# An antibody against an F5/8 type C domain-containing protein

The target is an F5/8 type C domain-containing protein from a Planctomycetaceae bacterium.

Target sequence: MAGELTPLVLLPRYSTFVGTSTGGAGKEYVTIAMDVTEFERAILNCWRGKLLGTSPTFGLTFQESSDQQTWSTCAGTNVSAYDPGEETEGQASATISKQWFRVKVVLGGTAPAATCWAVGFLERRLS

Starting antibody Fv, numbered sequentially along each chain: VH: QVQLVQSGAEVKKPGASVKVSCKASGYTFTNSLLHWVRQAPGQGLEYMGWINLDDGDTNYAQKFQGRVTMTRDTSISTVYMEVRRLRSDDTAVYYCATDYHNDDVWGQGTLVTVSS VL: DIVMTQSPSSLSASVGDRVTITCRASQNIYSFLHWYQHEPGKAPKLLIYAASRLQGGVTSRFSGSGSGTDFTLTISTLQPEDFATYYCLQYYGKLYTFGGGTKVDIK

Folding the sequences together gives this model.
């Protein structure tokens, strides 16, 4: 009833991303947009392994859109590259206020590479 | 590698406004939220709200609704937090902080003193 | 708003003591809770994230447990540098909320 949970796999295990760019804004990857009209939150367990590359950076963010053209980061938490030489994991909560939802992975540095996953639940909107 | 640097201390009179800046370096400021927290003398930490660095959207805790405005200038990686109609109980150290889970990145704090 | 009730508000302890601090949320927040250590004049320092995960660079004397509505921070063997104020923070909601804080003083 309140906050019914629907299983979600955004990034399955062994999702591996590589970049060939040298420095700058980094290489971006996005998932296909998902219609999340009936949901108000994504509750996610996230993991990333050690970052490879020279001076690597990593961003795993959750984005929403009303029109699939303009995307912005959901309110809540993001997973970052705080300590690139260590794996890290945790939970993330992404507040959903728009119809379309996706994950964005951003890799920076020289020849960066990362393996990650993001799985969890969509919490159904009450009303 | 992420660093937040805030503007210097301010002394203001009741009724005035104060605008504190928070300049980010690194890759966190365009794909995240930036949060503001304050601590009045002898008080606990108080959450004020956030600004979405992608689109400039804001959300303020109820206590601050109508008196606080947060804005950003993405060209210089800077967020501004303004408190209007200052009262003596707005005397506090104001902090900005990143929206990364397990990150420990806070600005150094900005003391705002409101006295007549 | 999600209300975080932190207890005790203060405690006195000696070096070597085991210290336990609790937070209770007004609703289920799963494990979306951080523990911070704070000294006046400095920025807060993250100790425990996601209720139970030790932040990098933080001594293993600190541990966190709990989920849902009840959460605990434990300092296994109190050291001189641990005399500070501790806060829980929920980040499940659209807006975050701190607990009232627990000041740990020298006995």
């Amino acid at each position: 009833m309140a906050g019914e949970l629907t299983p979600l796999v955004l990034l399955p295990r062994y999702s591996t991303f590589v970049g060939t760019s040298t420095g700058g804004a980094g290489k971006e990857y996005v998932t296909i947009a998902m219609d999340v009209t009936e949901f108000e939150r994504a509750i996610l367990n996230c993991w990333r392994g050690k970052l490879l590359g020279t001076s690597p950076t990593f961003g795993l963010t959750f984005q929403e859109s009303s029109d699939q053209q303009t995307w912005s980061t959901c309110a809540g938490t993001n997973v970052s590259a705080y300590d690139p030489g260590e794996e890290t994991e945790g939970q993330a909560s992404a507040t959903i206020s728009k119809q379309w939802f996706r994950v964005k992975v951003v890799l920076g540095g020289t020849a960066p590479a990362a393996t990650c996953w993001a799985v969890g639940f969509l919490e159904r909107r009450l009303s | 590698q992420v660093q937040l640097v805030q503007s210097g201390a301010e002394v203001k009179k009741p009724g005035a406004s104060v605008k504190v800046s928070c300049k980010a370096s690194g890759y966190t400021f365009t794909n995240s939220l930036l949060h503001w927290v304050r601590q009045a003398p002898g008080q606990g930490l108080e959450y004020m709200g956030w600004i979405n660095l992608d689109d400039g959207d804001t959300n303020y805790a109820q206590k601050f609704q109508g008196r606080v405005t947060m804005t950003r200038d993405t060209s210089i990686s800077t967020v501004y937090m303004e408190v209007r109609r200052l009262r003596s109980d707005d005397t506090a150290v104001y902090y900005c902080a990143t929206d990364y889970h397990n990150d420990d990145v806070w600005g150094q704090g900005t003391l705002v003193t409101v006295s007549s | 708003d999600i209300v975080m009730t932190q207890s005790p508000s203060s405690l006195s302890a000696s070096v070597g003591d085991r210290v336990t601090i609790t937070c209770r949320a007004s609703q289920n927040i799963y494990s979306f809770l951080h523990w911070y250590q704070h000294e006046p004049g400095k920025a807060p320092k993250l100790l425990i994230y996601a209720a139970s995960r030790l932040q990098g660079g933080v001594t293993s004397r600190f541990s966190g447990s709990g989920s849902g509505t009840d959460f605990t921070l434990t300092i296994s063997t109190l050291q001189p540098e641990d005399f500070a104020t501790y806060y829980c923070l929920q980040y499940y909601g659209k807006l975050y909320t701190f607990g009232g804080g627990t000041k740990v003083d020298i006995k």

All structures and binding outcomes here are computed predictions, not measurements.

## The VL loops and the target's strands

What happens with Y to N at VH position 27 and S to T at VL position 31? The pair is predicted to be harmless, and the starting design remains the reference, the best so far. VH N27 grazes target T57, where tyrosine had no stable contact. VL T31 turns a faint touch on target Q91 into a hydrogen bond, without evident benefit.

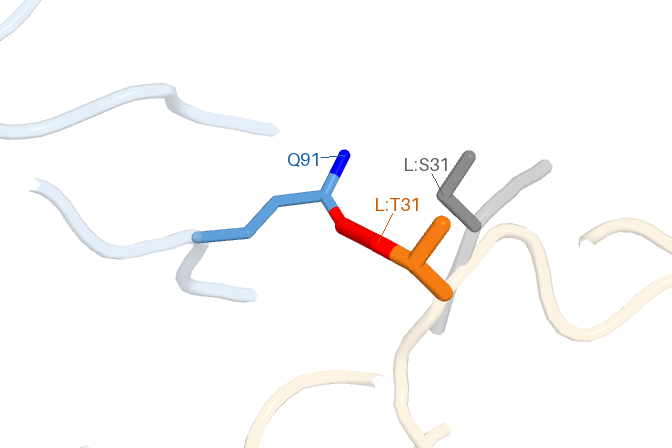
S to T at VL position 31 beside target Q91, with the old side chain gray, the new orange and the target blue. Here and below, any dashes link polar atoms that lie close in one sampled model; the text follows the consensus of the predictions, so the two can differ.

How about R to K at VL position 53 with Y to L at VL position 92? This is predicted to be helpful and becomes the reference. VL L92 still rests against target R41 but gives up hydrogen bonds to target R41, S93 and E123. VL Y30 now bonds to E123 instead, while VL K53 eases off target E89. These changes, mostly losses, do not readily explain the gain.

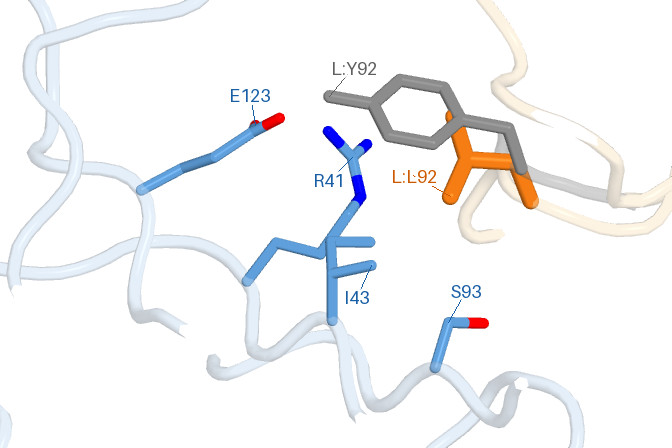
Y to L at VL position 92, with target R41, I43, S93 and E123.

What do L to F at VH position 33 and Y to F at VL position 30 do? They are predicted to be harmless and are not kept. VH F33 lies against target T73, C74 and A75, where leucine hardly reached. VL F30 stays on target I43 but lacks the hydroxyl that bonded to target E123. That bond may be dispensable, or the added VH contacts may compensate.

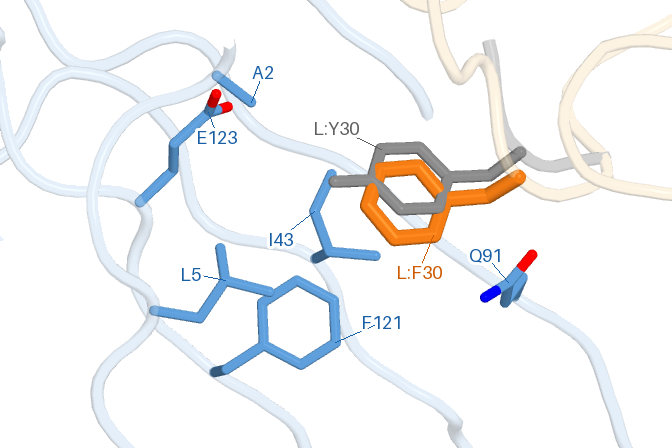
Y to F at VL position 30, with target I43, F121 and E123.

Does F to L at VL position 32 matter alone? It is predicted to be helpful and is carried forward. Leucine keeps the ring's contacts with target Q91, A92 and S93 while releasing I43. VL S31 and Y91 gain hydrogen bonds to target Q91, and VL A50 meets target G90, suggesting that the smaller side chain lets its neighbors settle onto this strand.

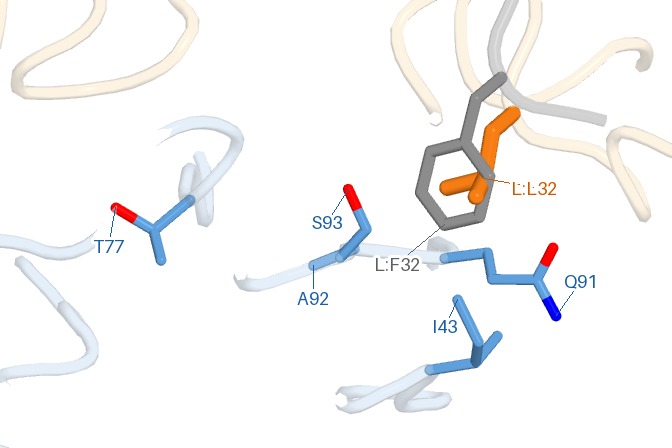
F to L at VL position 32, with target I43, Q91, A92 and S93.

What follows from Y to G at VH position 100 and Y to R at VL position 30? The combination is predicted to be very harmful and is dropped. No reliable bound structure emerges. Previously, VH Y100 only brushed target V106, whereas VL Y30 contacted target I43, F121 and E123. Arginine may suit that partly hydrophobic patch poorly, and glycine may loosen the VH loop.

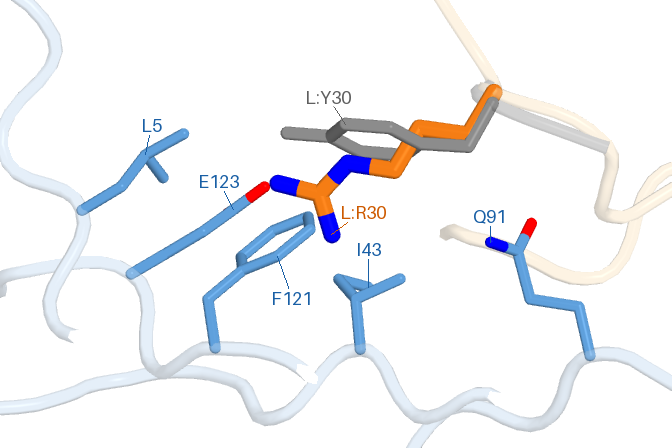
Y to R at VL position 30, overlaid on the earlier pose near target I43, F121 and E123.

How does the design take L to H at VL position 32 and Q to M at VL position 55? These mutations are predicted to be very harmful, so the reference stands. VL H32 keeps leucine's contacts and adds hydrogen bonds to target Q91 and A92, while VL M55 engages target Y82 more fully than glutamine. Packing against target G76, S80 and G90 is lost elsewhere. Burying polar histidine could be costly, but the contacts give no clear answer.

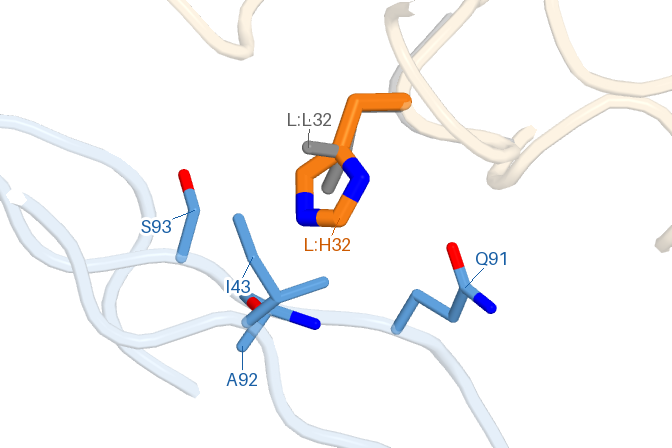
L to H at VL position 32, with target I43, Q91, A92 and S93.

What about Y to R at VL position 30 with L to R at VL position 92? This pair is predicted to be very harmful and is discarded. The antibody cannot be placed with confidence. VL Y30 had covered target I43 and F121, and VL L92 had leaned on target R41, so the arginines may both spoil packing and repel that positive residue.

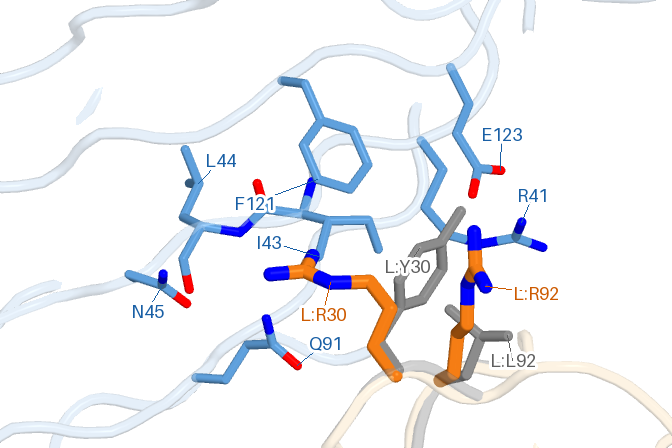
Y to R at VL position 30 and L to R at VL position 92, overlaid on the earlier pose near target R41, I43 and E123.

Where do Y to N at VL position 30 and G to D at VL position 56 lead? They are predicted to be very harmful, and neither is kept. VL N30 still reaches target I43 but loses F121 and E123. VL D56 puts a negative charge against target D83, where glycine had no lasting contact. Either the missing ring or the repulsion could be responsible.

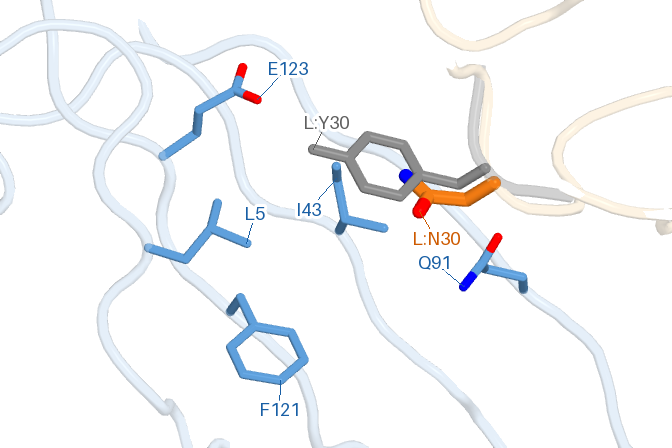
Y to N at VL position 30, with target I43, F121 and E123.

And D to G at VH position 99 with L to E at VL position 32? The change is predicted to be very harmful and is set aside, with no dependable structure to inspect. VH D99 had sat against target N78, and VL L32 against target Q91 through S93. Extra loop flexibility and a buried charge are both plausible costs.

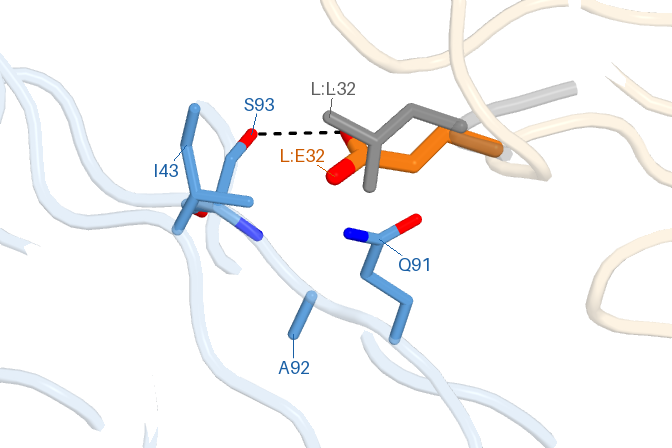
L to E at VL position 32, with target I43, Q91, A92 and S93.

What does S to E at VL position 31 bring? It is predicted to be harmless, and serine stays. The hydrogen bond to target Q91 comes from this position's backbone and survives, while glutamate adds some packing there. With threonine also tolerated, the side chain seems to matter little.

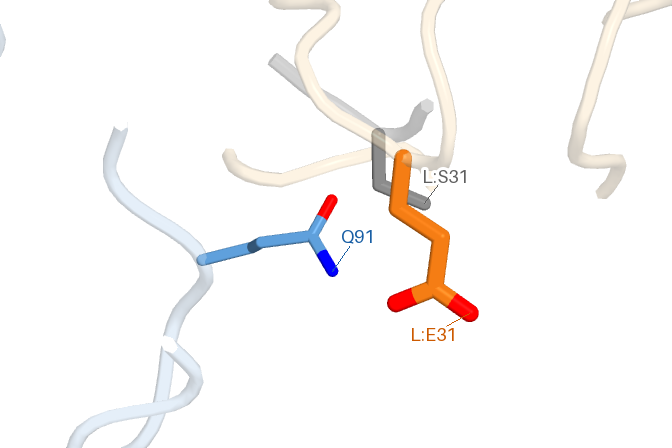
S to E at VL position 31, beside target Q91.

## The VH loops and target S72 to S80

How do H to L at VH position 101 and N to S at VH position 102 fare? Together they are predicted to be helpful, giving a new reference. Histidine had touched target F58; VH L101 instead lies on target V79 and G90 and pairs its backbone with that of target N78, as VH D99 now does too. VH S102 trades packing on target S80 for a hydrogen bond to T88. The loop appears better seated, though neither mutation can be credited alone.

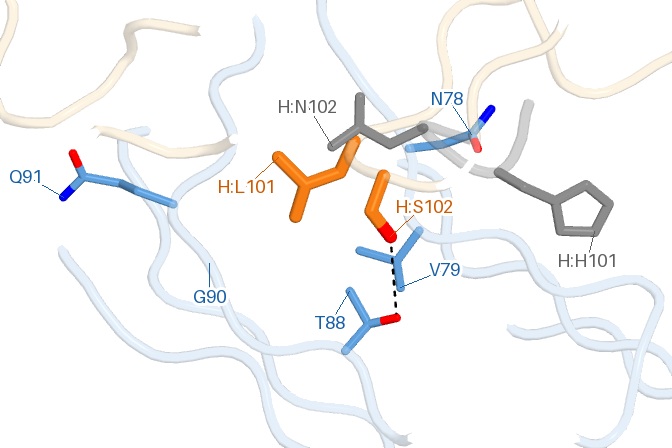
H to L at VH position 101 and N to S at VH position 102, with the old binder overlaid on the new pose near target N78, V79, T88 and G90.

What is the effect of N to D at VH position 52? It is predicted to be very harmful, so asparagine stays. VH N52 bonds to the backbone of target T73, while aspartate bonds to the side chain, and nearby contacts with target S72, A75 and N78 disappear. Aspartate lacks asparagine's hydrogen bond donor and adds charge beside VH D54 and D55, which may unsettle the loop.

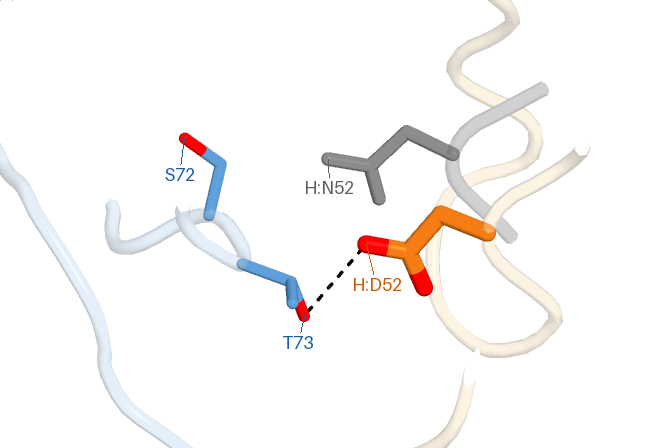
N to D at VH position 52, with target S72 and T73.

What about D to P at VH position 54? This too is predicted to be very harmful and is dropped. Aspartate touches target S72 and hydrogen bonds to both backbone and side chain of target T73. Proline holds none of these, and bonds to target N78 are lost elsewhere, suggesting that VH D54 anchors the region.

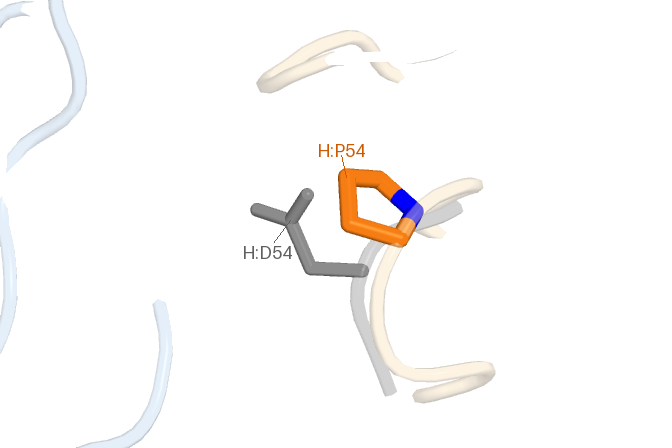
D to P at VH position 54, with the old binder overlaid on the new pose and no target residue close enough to draw.

## CDR-L3 and the neighboring loops

What comes of Y to H at VL position 91 and Y to W at VL position 96? The pair is predicted to be harmful, and both tyrosines stay. VL H91 still engages target T77 and S93 but loses the bond to target Q91's backbone. VL W96 loses the bond to target G76's backbone. The tyrosine hydroxyls probably reach partners that these replacements cannot.

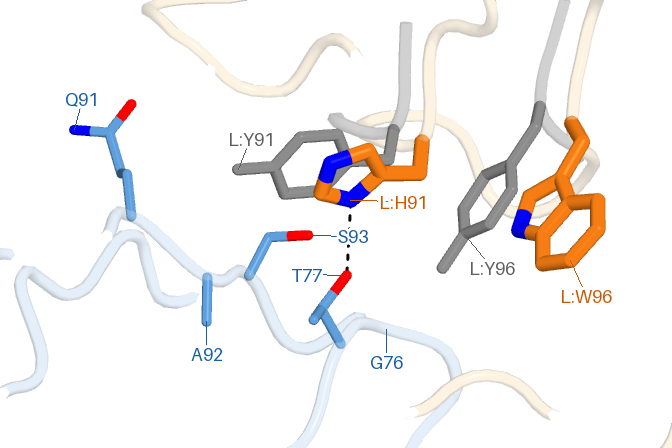
Y to H at VL position 91 and Y to W at VL position 96, with target G76, T77, Q91 and S93.

How does Y to D at VH position 100 combine with L to Y at VL position 92? The combination is predicted to be harmless, leaving the reference unchanged. VH D100 keeps contact with target S80 and Y82 and adds a bond to S80. VL Y92 regains bonds to target R41, S93 and E123, but VH D99 and VL Y91 each lose hydrogen bonding, perhaps offsetting the gains.

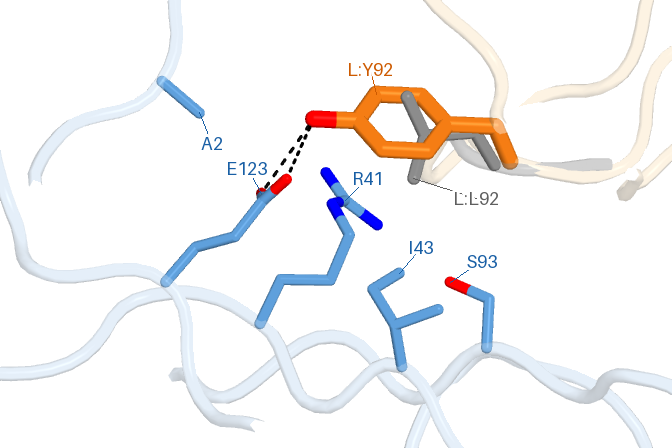
L to Y at VL position 92, with target R41, I43, S93 and E123.

What does Y to E at VL position 30 do alone? It is predicted to be very harmful and is not adopted. Glutamate still touches target I43 but loses the bond to target E123, whose charge it shares. Since only phenylalanine is tolerated among the replacements tried, the missing ring is a likely cause, possibly compounded by repulsion.

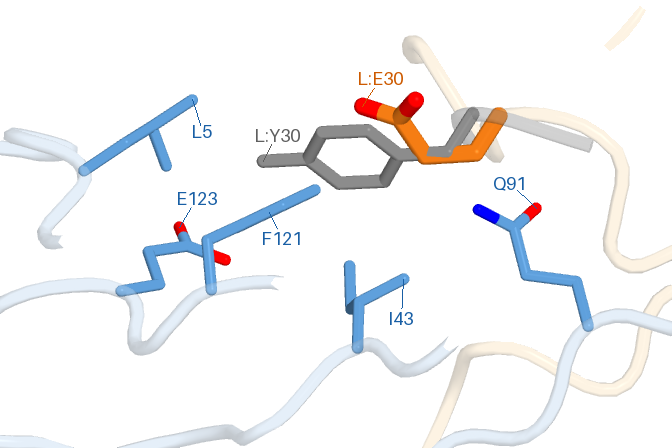
Y to E at VL position 30, with target I43, F121 and E123.

## The whole interface

The best design carries VH L101 and S102 with VL L32, K53 and L92, a set predicted to be very helpful relative to the start.

Its sequence: VH: QVQLVQSGAEVKKPGASVKVSCKASGYTFTNSLLHWVRQAPGQGLEYMGWINLDDGDTNYAQKFQGRVTMTRDTSISTVYMEVRRLRSDDTAVYYCATDYLSDDVWGQGTLVTVSS VL: DIVMTQSPSSLSASVGDRVTITCRASQNIYSLLHWYQHEPGKAPKLLIYAASKLQGGVTSRFSGSGSGTDFTLTISTLQPEDFATYYCLQYLGKLYTFGGGTKVDIK

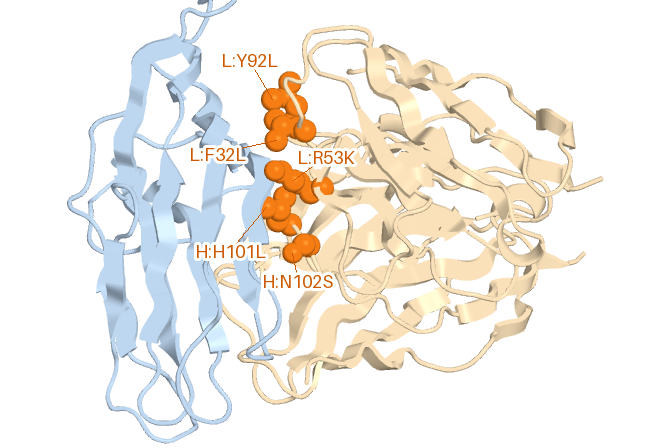
The final complex, with the target pale blue, the binder pale orange and the mutated side chains as orange spheres.

On VL, the predictions favor an aromatic ring at position 30 against target I43, and leucine at 32 against target Q91 through S93. They also favor keeping VL Y91 and Y96, which bond to the target's backbone. VL position 31 is permissive, and 92 accommodates leucine or tyrosine.

On VH, they favor N52 and D54 as hydrogen bond partners for target T73, and hydrophobic L101 paired with small, polar S102 against target V79, G90 and T88.

They disfavor glutamate at VL 30, aspartate at VH 52 and proline at VH 54. Paired mutations argue, less directly, against other nonaromatic residues at VL 30, polar ones at VL 32, glycine at VH 99 or 100, and like charges beside target R41 or D83. Extra hydrogen bonds alone do not ensure better predicted binding.